# Mutating a minibinder against an actinomycete N-acetyltransferase

The target is an N-acetyltransferase from Actinomycetes.

Target sequence: MAVVDPPAVTLPTPCAPPAVPPSTRPSAVLPEARQVVLHVPEKRRYEVHVGGRRAGFTEYFESEGRRVFVHTEIGQAFSGRGLASAVVRHALEHTRTEGRRAAAICPFVSRWVAAHPEFDDVVVQRRP

Starting binder: QSASSYEELARELGRIFIEVYFDEYFDDEDALRLLMRLFSGGQSRSRRKLAKEHPDVRELFERFASGERVSREEKREAVRRLFERIRRQ

Predicted structure:
């Protein structure tokens, strides 16, 4: 990757819980941890659902053919599972398949795209 | 005006803020900070918080909520003036 200097991560804890001890249990006790990302165009957002509950979302405005991401939110009960990254990745991939450009006003999405140059074909560059 | 009417106005103004930013203030850090603060609580709720902190934003929302018809061009000019005021701080 070209000079990849991801934005300074202020804390590991905003998106990650305290260190979790290694699990000694198989993960199959309950079958419900299913993760799905849905596009909800009437609310102008992509939602990540876990076990049928909406865990978070990333919101956008449509502006001159661009999808401008303005806010990303993960419920505290779901923090530390990489869900913000998952919903943003899906949103940018979906935007690409629709032939649209994206822009990042949301601070999380802005930092995320700076660390993922494989999406430079989709995201409007801030500055050369 | 109803709560639905306020949400529609807030959404329309949000689009105009974004359009003016990309048309005229692209890569301006102060303008980008304003946008980030404006949208920090989502598509509409953060604008109430920002309006409490910035009387000019409150005045803008109140003026457009007054029921008097305001052209899109007038709304863009008001947004442009707000960007200019904040940049000078």
């Amino acid at each position: 990757m070209a000079v990849v200097d991801p934005p300074a991560v202020t804390l590991p804890t905003p998106c990650a819980p305290p260190a979790v001890p290694p699990s000694t249990r198989p993960s199959a006790v309950l079958p419900e941890a299913r993760q799905v990302v849905l596009h909800v165009p009437e609310k102008r957002r992509y939602e990540v659902h876990v076990g049928g509950r909406r865990a978070g979302f990333t919101e956008y405005f449509e502006s001159e053919g661009r999808r401008v991401f303005v806010h990303t939110e993960i419920g505290q009960a779901f923090s530390g599972r990489g869900l913000a990254s998952a919903v943003v990745r899906h949103a940018l991939e979906h935007t690409r398949t629709e032939g649209r450009r994206a822009a990042a006003i949301c601070p999380f999405v802005s930092r995320w795209v700076a660390a993922h140059p494989e999406f430079d074909d989709v995201v409007v560059q801030r500055r050369p | 005006q109803s709560a639905s009417s306020y949400e529609e106005l807030a959404r329309e103004l949000g689009r105009i803020f974004i359009e003016v930013y990309f048309d005229e203030y692209f890569d301006d850090e102060d303008a980008l900070r304003l946008l980030m603060r404006l949208f920090s609580g989502g598509q509409s709720r953060s604008r109430r918080k920002l309006a409490k902190e910035h009387p000019d934003v409150r005045e803008l929302f109140e003026r457009f909520a007054s029921g008097e018809r305001v052209s899109r061009e007038e709304k863009r000019e008001a947004v442009r003036r707000l960007f200019e005021r904040i940049r000078r701080q």

Every structure and every effect on binding described here is a computer prediction, not a measurement.

## F22Q+F26M+L32M

This candidate is predicted to be severely damaging. In the starting binder, F22 rests against the target's R66, V68 and A103, F26 against V124, Q125 and R126, and L32 against I105. The mutant has no reliable placement. Losing both aromatic rings may be costly, but the three mutations cannot be judged separately.

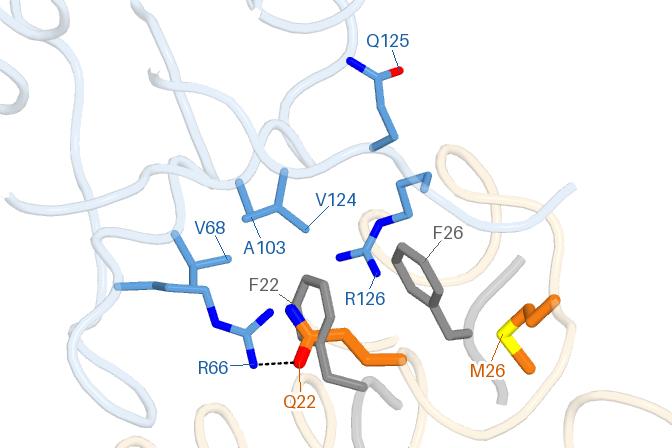
F22Q and F26M near target R66, V68, A103 and R126, with old side chains gray, new ones orange and target residues blue. Only one of the repeated predictions is pictured each time, with dashes for its possible hydrogen bonds; the description keeps to bonds found in a majority of the models.

## E8Q+R11Y+S46R

These mutations outperform the start in silico and become the working design. In helix 1, R11 held a positive charge near the target's R44. Tyrosine removes that repulsion, packs against target R44 and F61, and hydrogen-bonds to the E62 backbone. In helix 3, R46 adds a salt bridge to target E59, while position 8 makes no lasting contact. Either improved charge match could contribute.

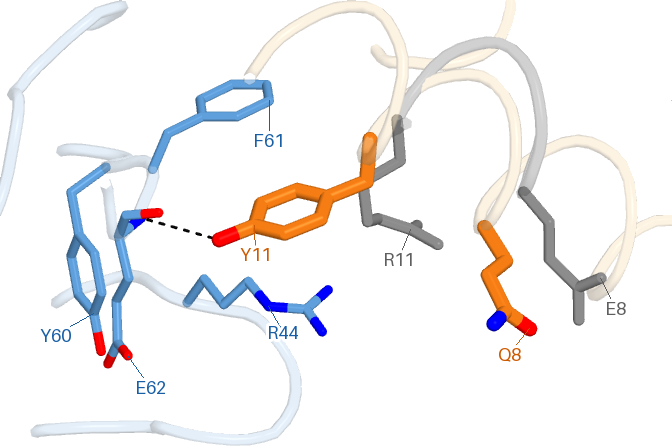
R11Y and E8Q, with target R44, F61 and E62.

## L35Y

A large loss is predicted, so L35 stays. This helix 2 leucine packs against the target's I105, and with tyrosine the complex cannot be modelled with confidence. A bulky ring with a polar tip probably fits this nonpolar contact poorly.

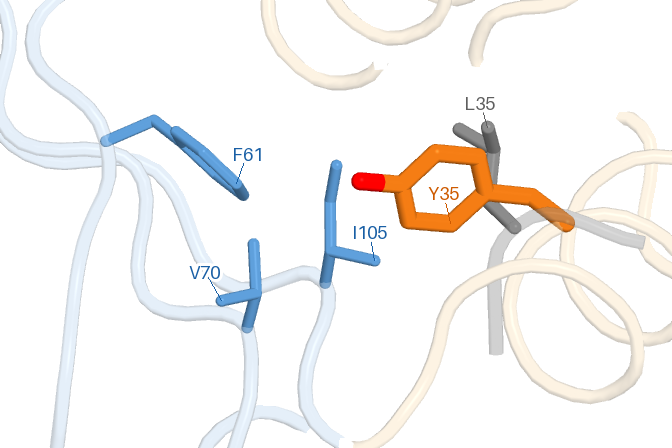
L35Y beside target F61, V70 and I105.

## I18V+E19A

The pair is expected to give a much weaker binder, with no dependable pose. I18 reaches from helix 1 to the target's F61, V68 and I105, and the shorter valine may leave a gap. E19A removes a negative charge near target E64, which looks harmless, though neither mutation is tried alone.

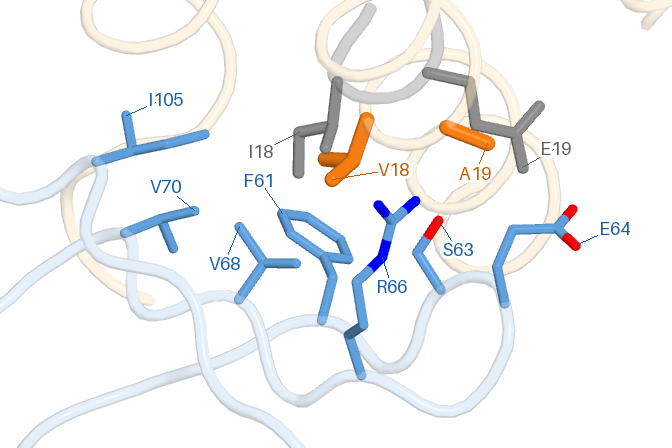
I18V and E19A, with target F61, E64, V68 and I105.

## G14F+F39Y

This candidate badly underperforms in silico. G14 only grazes the target's F61, whereas F14 packs against F61 and V70. In helix 2, F39 covers target F61, V70 and I105; tyrosine keeps V70 but trades the others for H71 and a hydrogen bond to E59. Binder M36 also shifts from target P107 to I105. The new groups may disturb a well-fitted hydrophobic cluster.

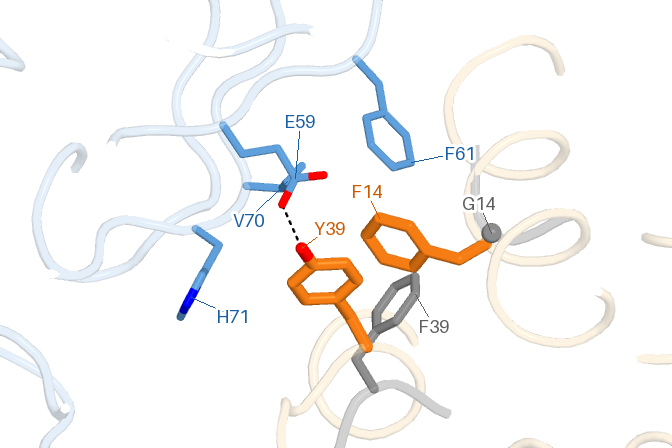
F39Y and G14F near target E59, F61, V70 and H71, with the old binder overlaid on the new pose.

## G14Q+F22L+F26E

The predicted loss is large, and no trustworthy pose emerges. Beforehand, G14 lies lightly against the target's F61, F22 packs on A103, I105 and Q125, and F26 on Q125 and R126. Both rings are gone again, but any of the three mutations could be responsible.

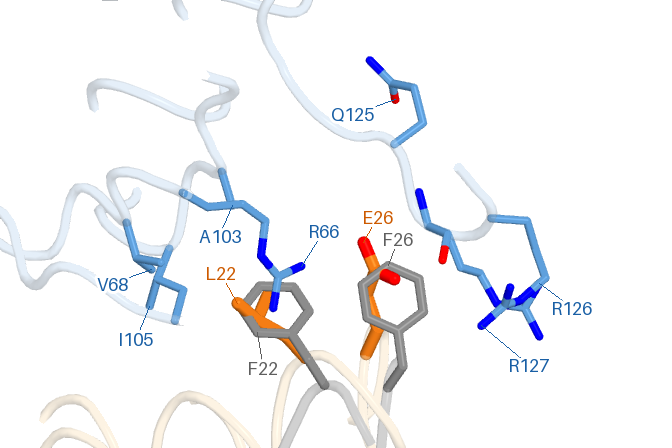
F22L and F26E, with target A103, I105, Q125 and R126.

## R15K+E19A

Together these are predicted to be highly damaging. In helix 1, R15 lies against the target's F61 and hydrogen-bonds to the E62 backbone, while lysine only brushes them. A19 sheds the charge near target E64 but hardly touches it. Weaker packing at 15 could matter, although E19A now appears in two losses and is also suspect.

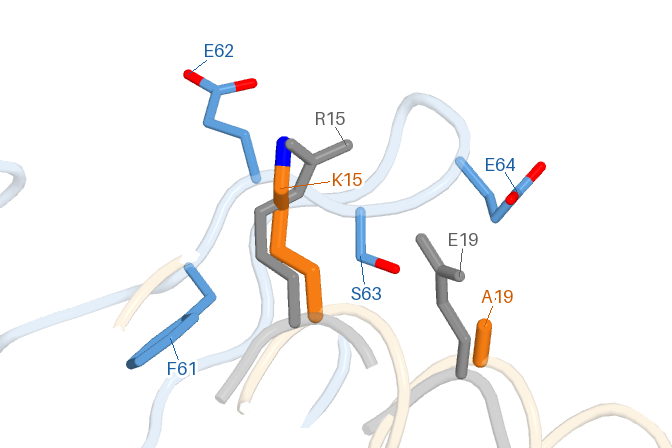
R15K and E19A beside target F61, E62, S63 and E64.

## F26Q+F64M

This pair is predicted to be advantageous, and both mutations are carried forward. In the loop after helix 1, F26 packs against the target's Q125 and R126. Glutamine lies along R126 and R127 and hydrogen-bonds to the R127 backbone, which plausibly suits this polar tail. Binder position 64, in helix 4, has no persistent target contact either way, though it could act indirectly.

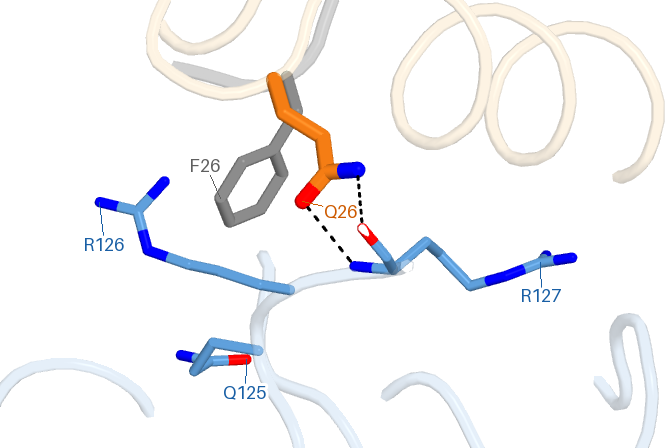
F26Q beside target Q125, R126 and R127.

## L35R

Arginine here is expected to weaken binding greatly, and leucine is retained. R35 still packs against the target's I105, but binder M36 loses target P107. As with tyrosine, a larger, more polar side chain seems ill suited to this hydrophobic spot.

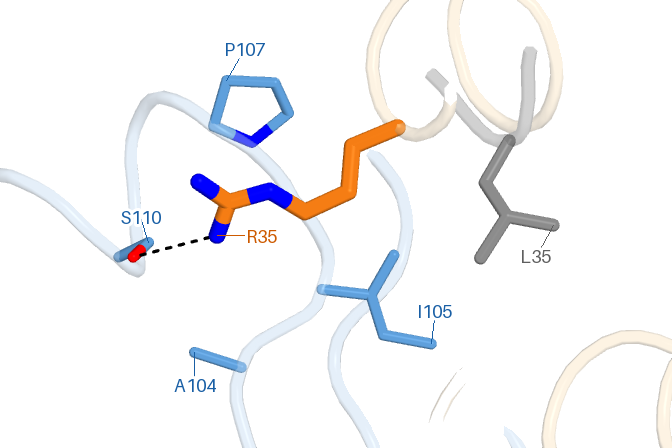
L35R near target I105 and P107, with the old binder overlaid on the new pose.

## I18T+L35F+Q43A

The result is a steep predicted loss, without a credible pose. Threonine puts a hydroxyl where I18 meets the target's F61, V68 and I105, and phenylalanine adds bulk where L35 meets I105. Q43, in helix 3, only skims target E59, so the two hydrophobic positions are the likelier causes.

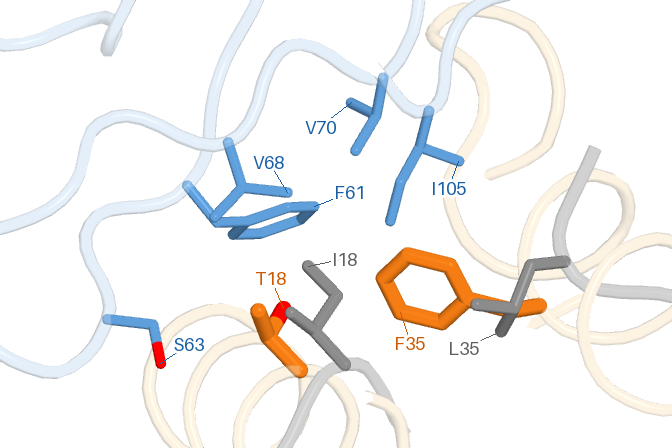
I18T and L35F, with target F61, V68, V70 and I105.

## G14Q

Alone, this mutation is a predicted gain and joins the working design. Glutamine packs against the target's F61, which glycine scarcely reached, and should also suit a helix better. Nearby contacts rearrange: binder Y21 and F22 pick up target R126 and R66, while Y11 loses its bond to target E62. The earlier loss with G14Q therefore probably came from its companions, F22L and F26E.

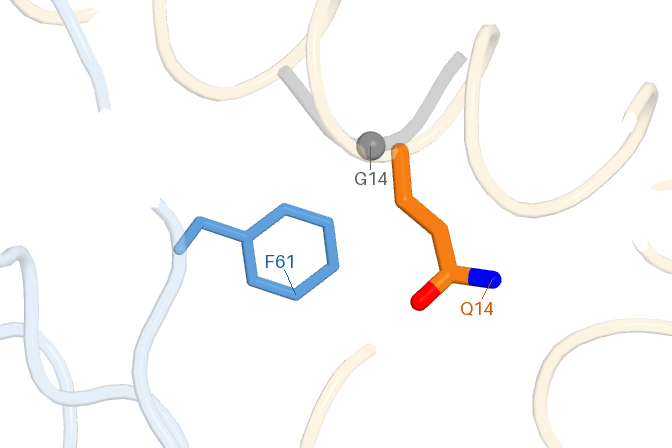
G14Q beside target F61.

## G41L

This candidate underperforms in silico and is set aside. G41, in the loop after helix 2, just touches the target's H71. Leucine finds no stable contact, and binder R15, Y21 and F22 lose packing against target F61, R126 and R66, despite gains elsewhere. The loop may need glycine's flexibility.

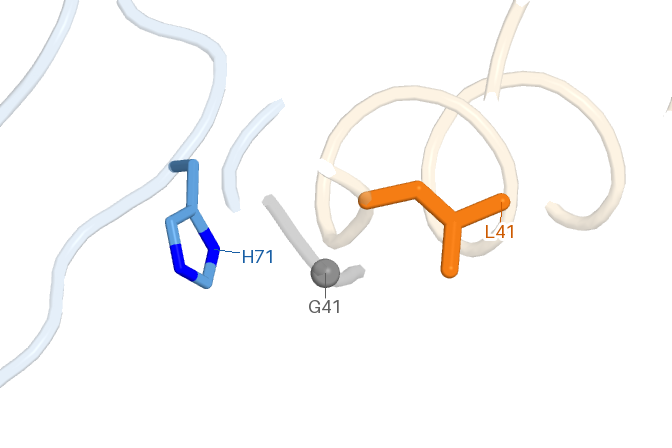
G41L near target H71.

## D27E+M36S+F39L

A far weaker binder is expected. M36 packs against the target's I105 and P107, which the small, polar serine hardly reaches. L39 keeps target F61 and V70 but loses the backbone hydrogen bond F39 made to H71. Loop position 27 stays only lightly in touch with the target's tail. Reduced hydrophobic coverage from helix 2 is the likeliest explanation.

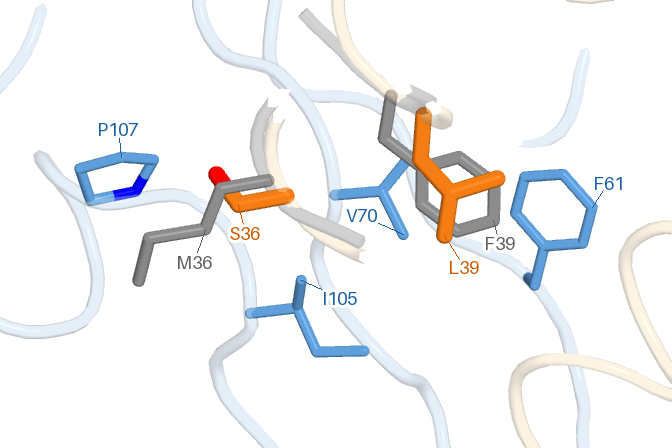
F39L and M36S near target F61, V70, I105 and P107, with the old binder overlaid on the new pose.

## D23R+D28S+D56E

This trio outperforms the working design in silico and replaces it. D23, in helix 1, placed a negative charge near the target's E64; arginine packs against that glutamate and forms a salt bridge. S28 now brushes target R126, and binder position 56 remains without a steady contact. Turning repulsion into attraction is the most plausible benefit, though it is not isolated.

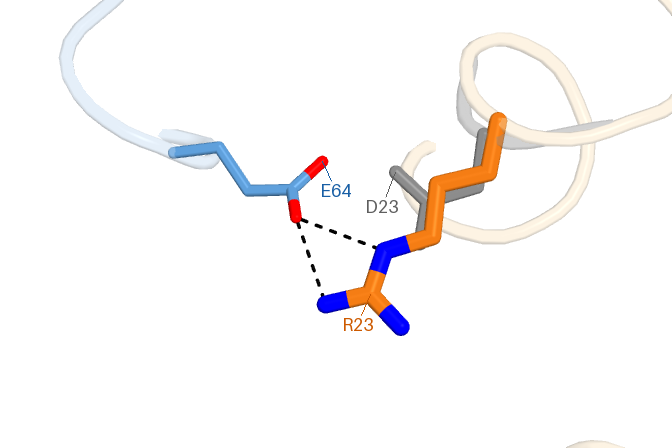
D23R beside target E64, with the old binder overlaid on the new pose.

## Q14F+R37H+G41H

These mutations are predicted to be damaging and are dropped. F14 packs against the target's F61, as glutamine does, position 37 has no regular contact, and H41 grazes target H71, like glycine. Binder R23 loses its packing against target E64. The contacts explain little, but both phenylalanine at 14 and replacement of G41 have featured in earlier losses.

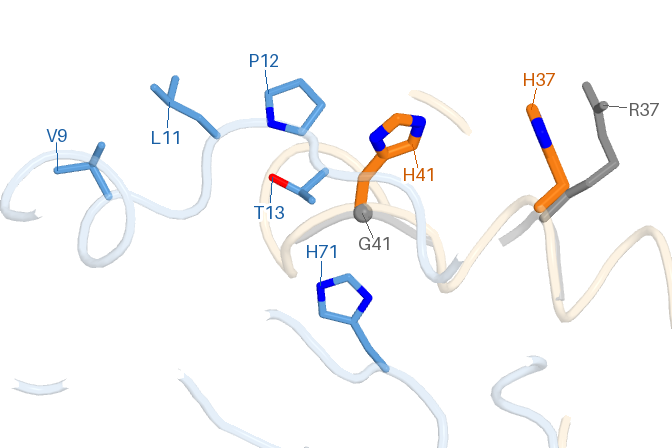
G41H and R37H, with target H71 and nearby V9, L11, P12 and T13.

## R15I+Q26Y

The pair is predicted to be tolerated, with no clear change, so the working design stands. Isoleucine packs against the target's F61, as R15 does, suggesting that packing matters more than charge here. Y26 replaces a backbone hydrogen bond to target R126 with packing against that residue. Opposing effects could also be cancelling out.

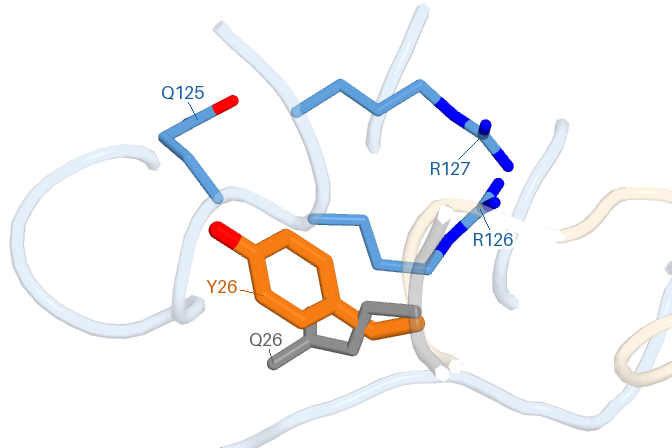
Q26Y beside target Q125, R126 and R127.

## The final design

The best design is the D23R+D28S+D56E candidate, which also inherits E8Q+R11Y+S46R, F26Q+F64M and G14Q. It has a confidently modelled interface and is expected to be a much stronger binder than the start.

Final binder: QSASSYEQLAYELQRIFIEVYFREYQDSEDALRLLMRLFSGGQSRRRRKLAKEHPEVRELFERMASGERVSREEKREAVRRLFERIRRQ

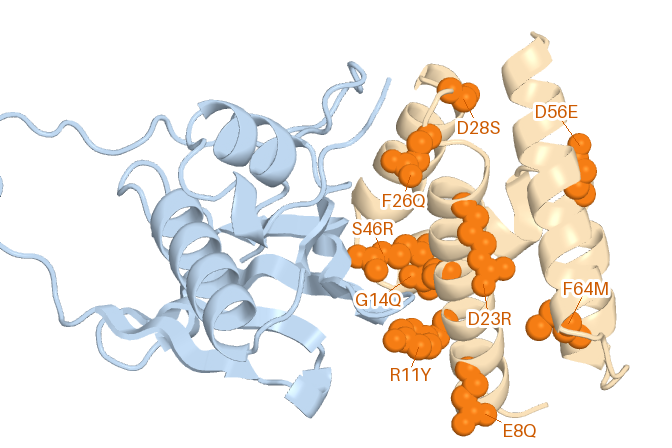
The final complex, with the target pale blue, the binder pale orange and side chains that differ from the start as orange spheres.

## What this target wants

The predictions favor a closely fitted hydrophobic center. Binder I18, F22, L35, M36 and F39 cover the target's F61, V68, V70, A103, I105 and P107. Every candidate that alters one of them is a large predicted loss, although only L35 is tested alone.

Around that center, the predictions favor matching the target's charges: arginines at binder 23 and 46 pair with target E64 and E59, and an uncharged tyrosine at 11 sits against target R44 and F61. Glutamine at 14 adds packing on that same F61, and position 15 appears to accept arginine or isoleucine. Binder Y21, Q26, E29 and L32 gather around target R126 in the final model, and position 26 seems to allow glutamine or an aromatic ring.

The predictions argue against larger or polar residues at 35, shrinking the other central side chains, and replacing G41. Phenylalanine at 14 and alanine at 19 also deserve caution, as both appear only in combinations predicted to weaken binding.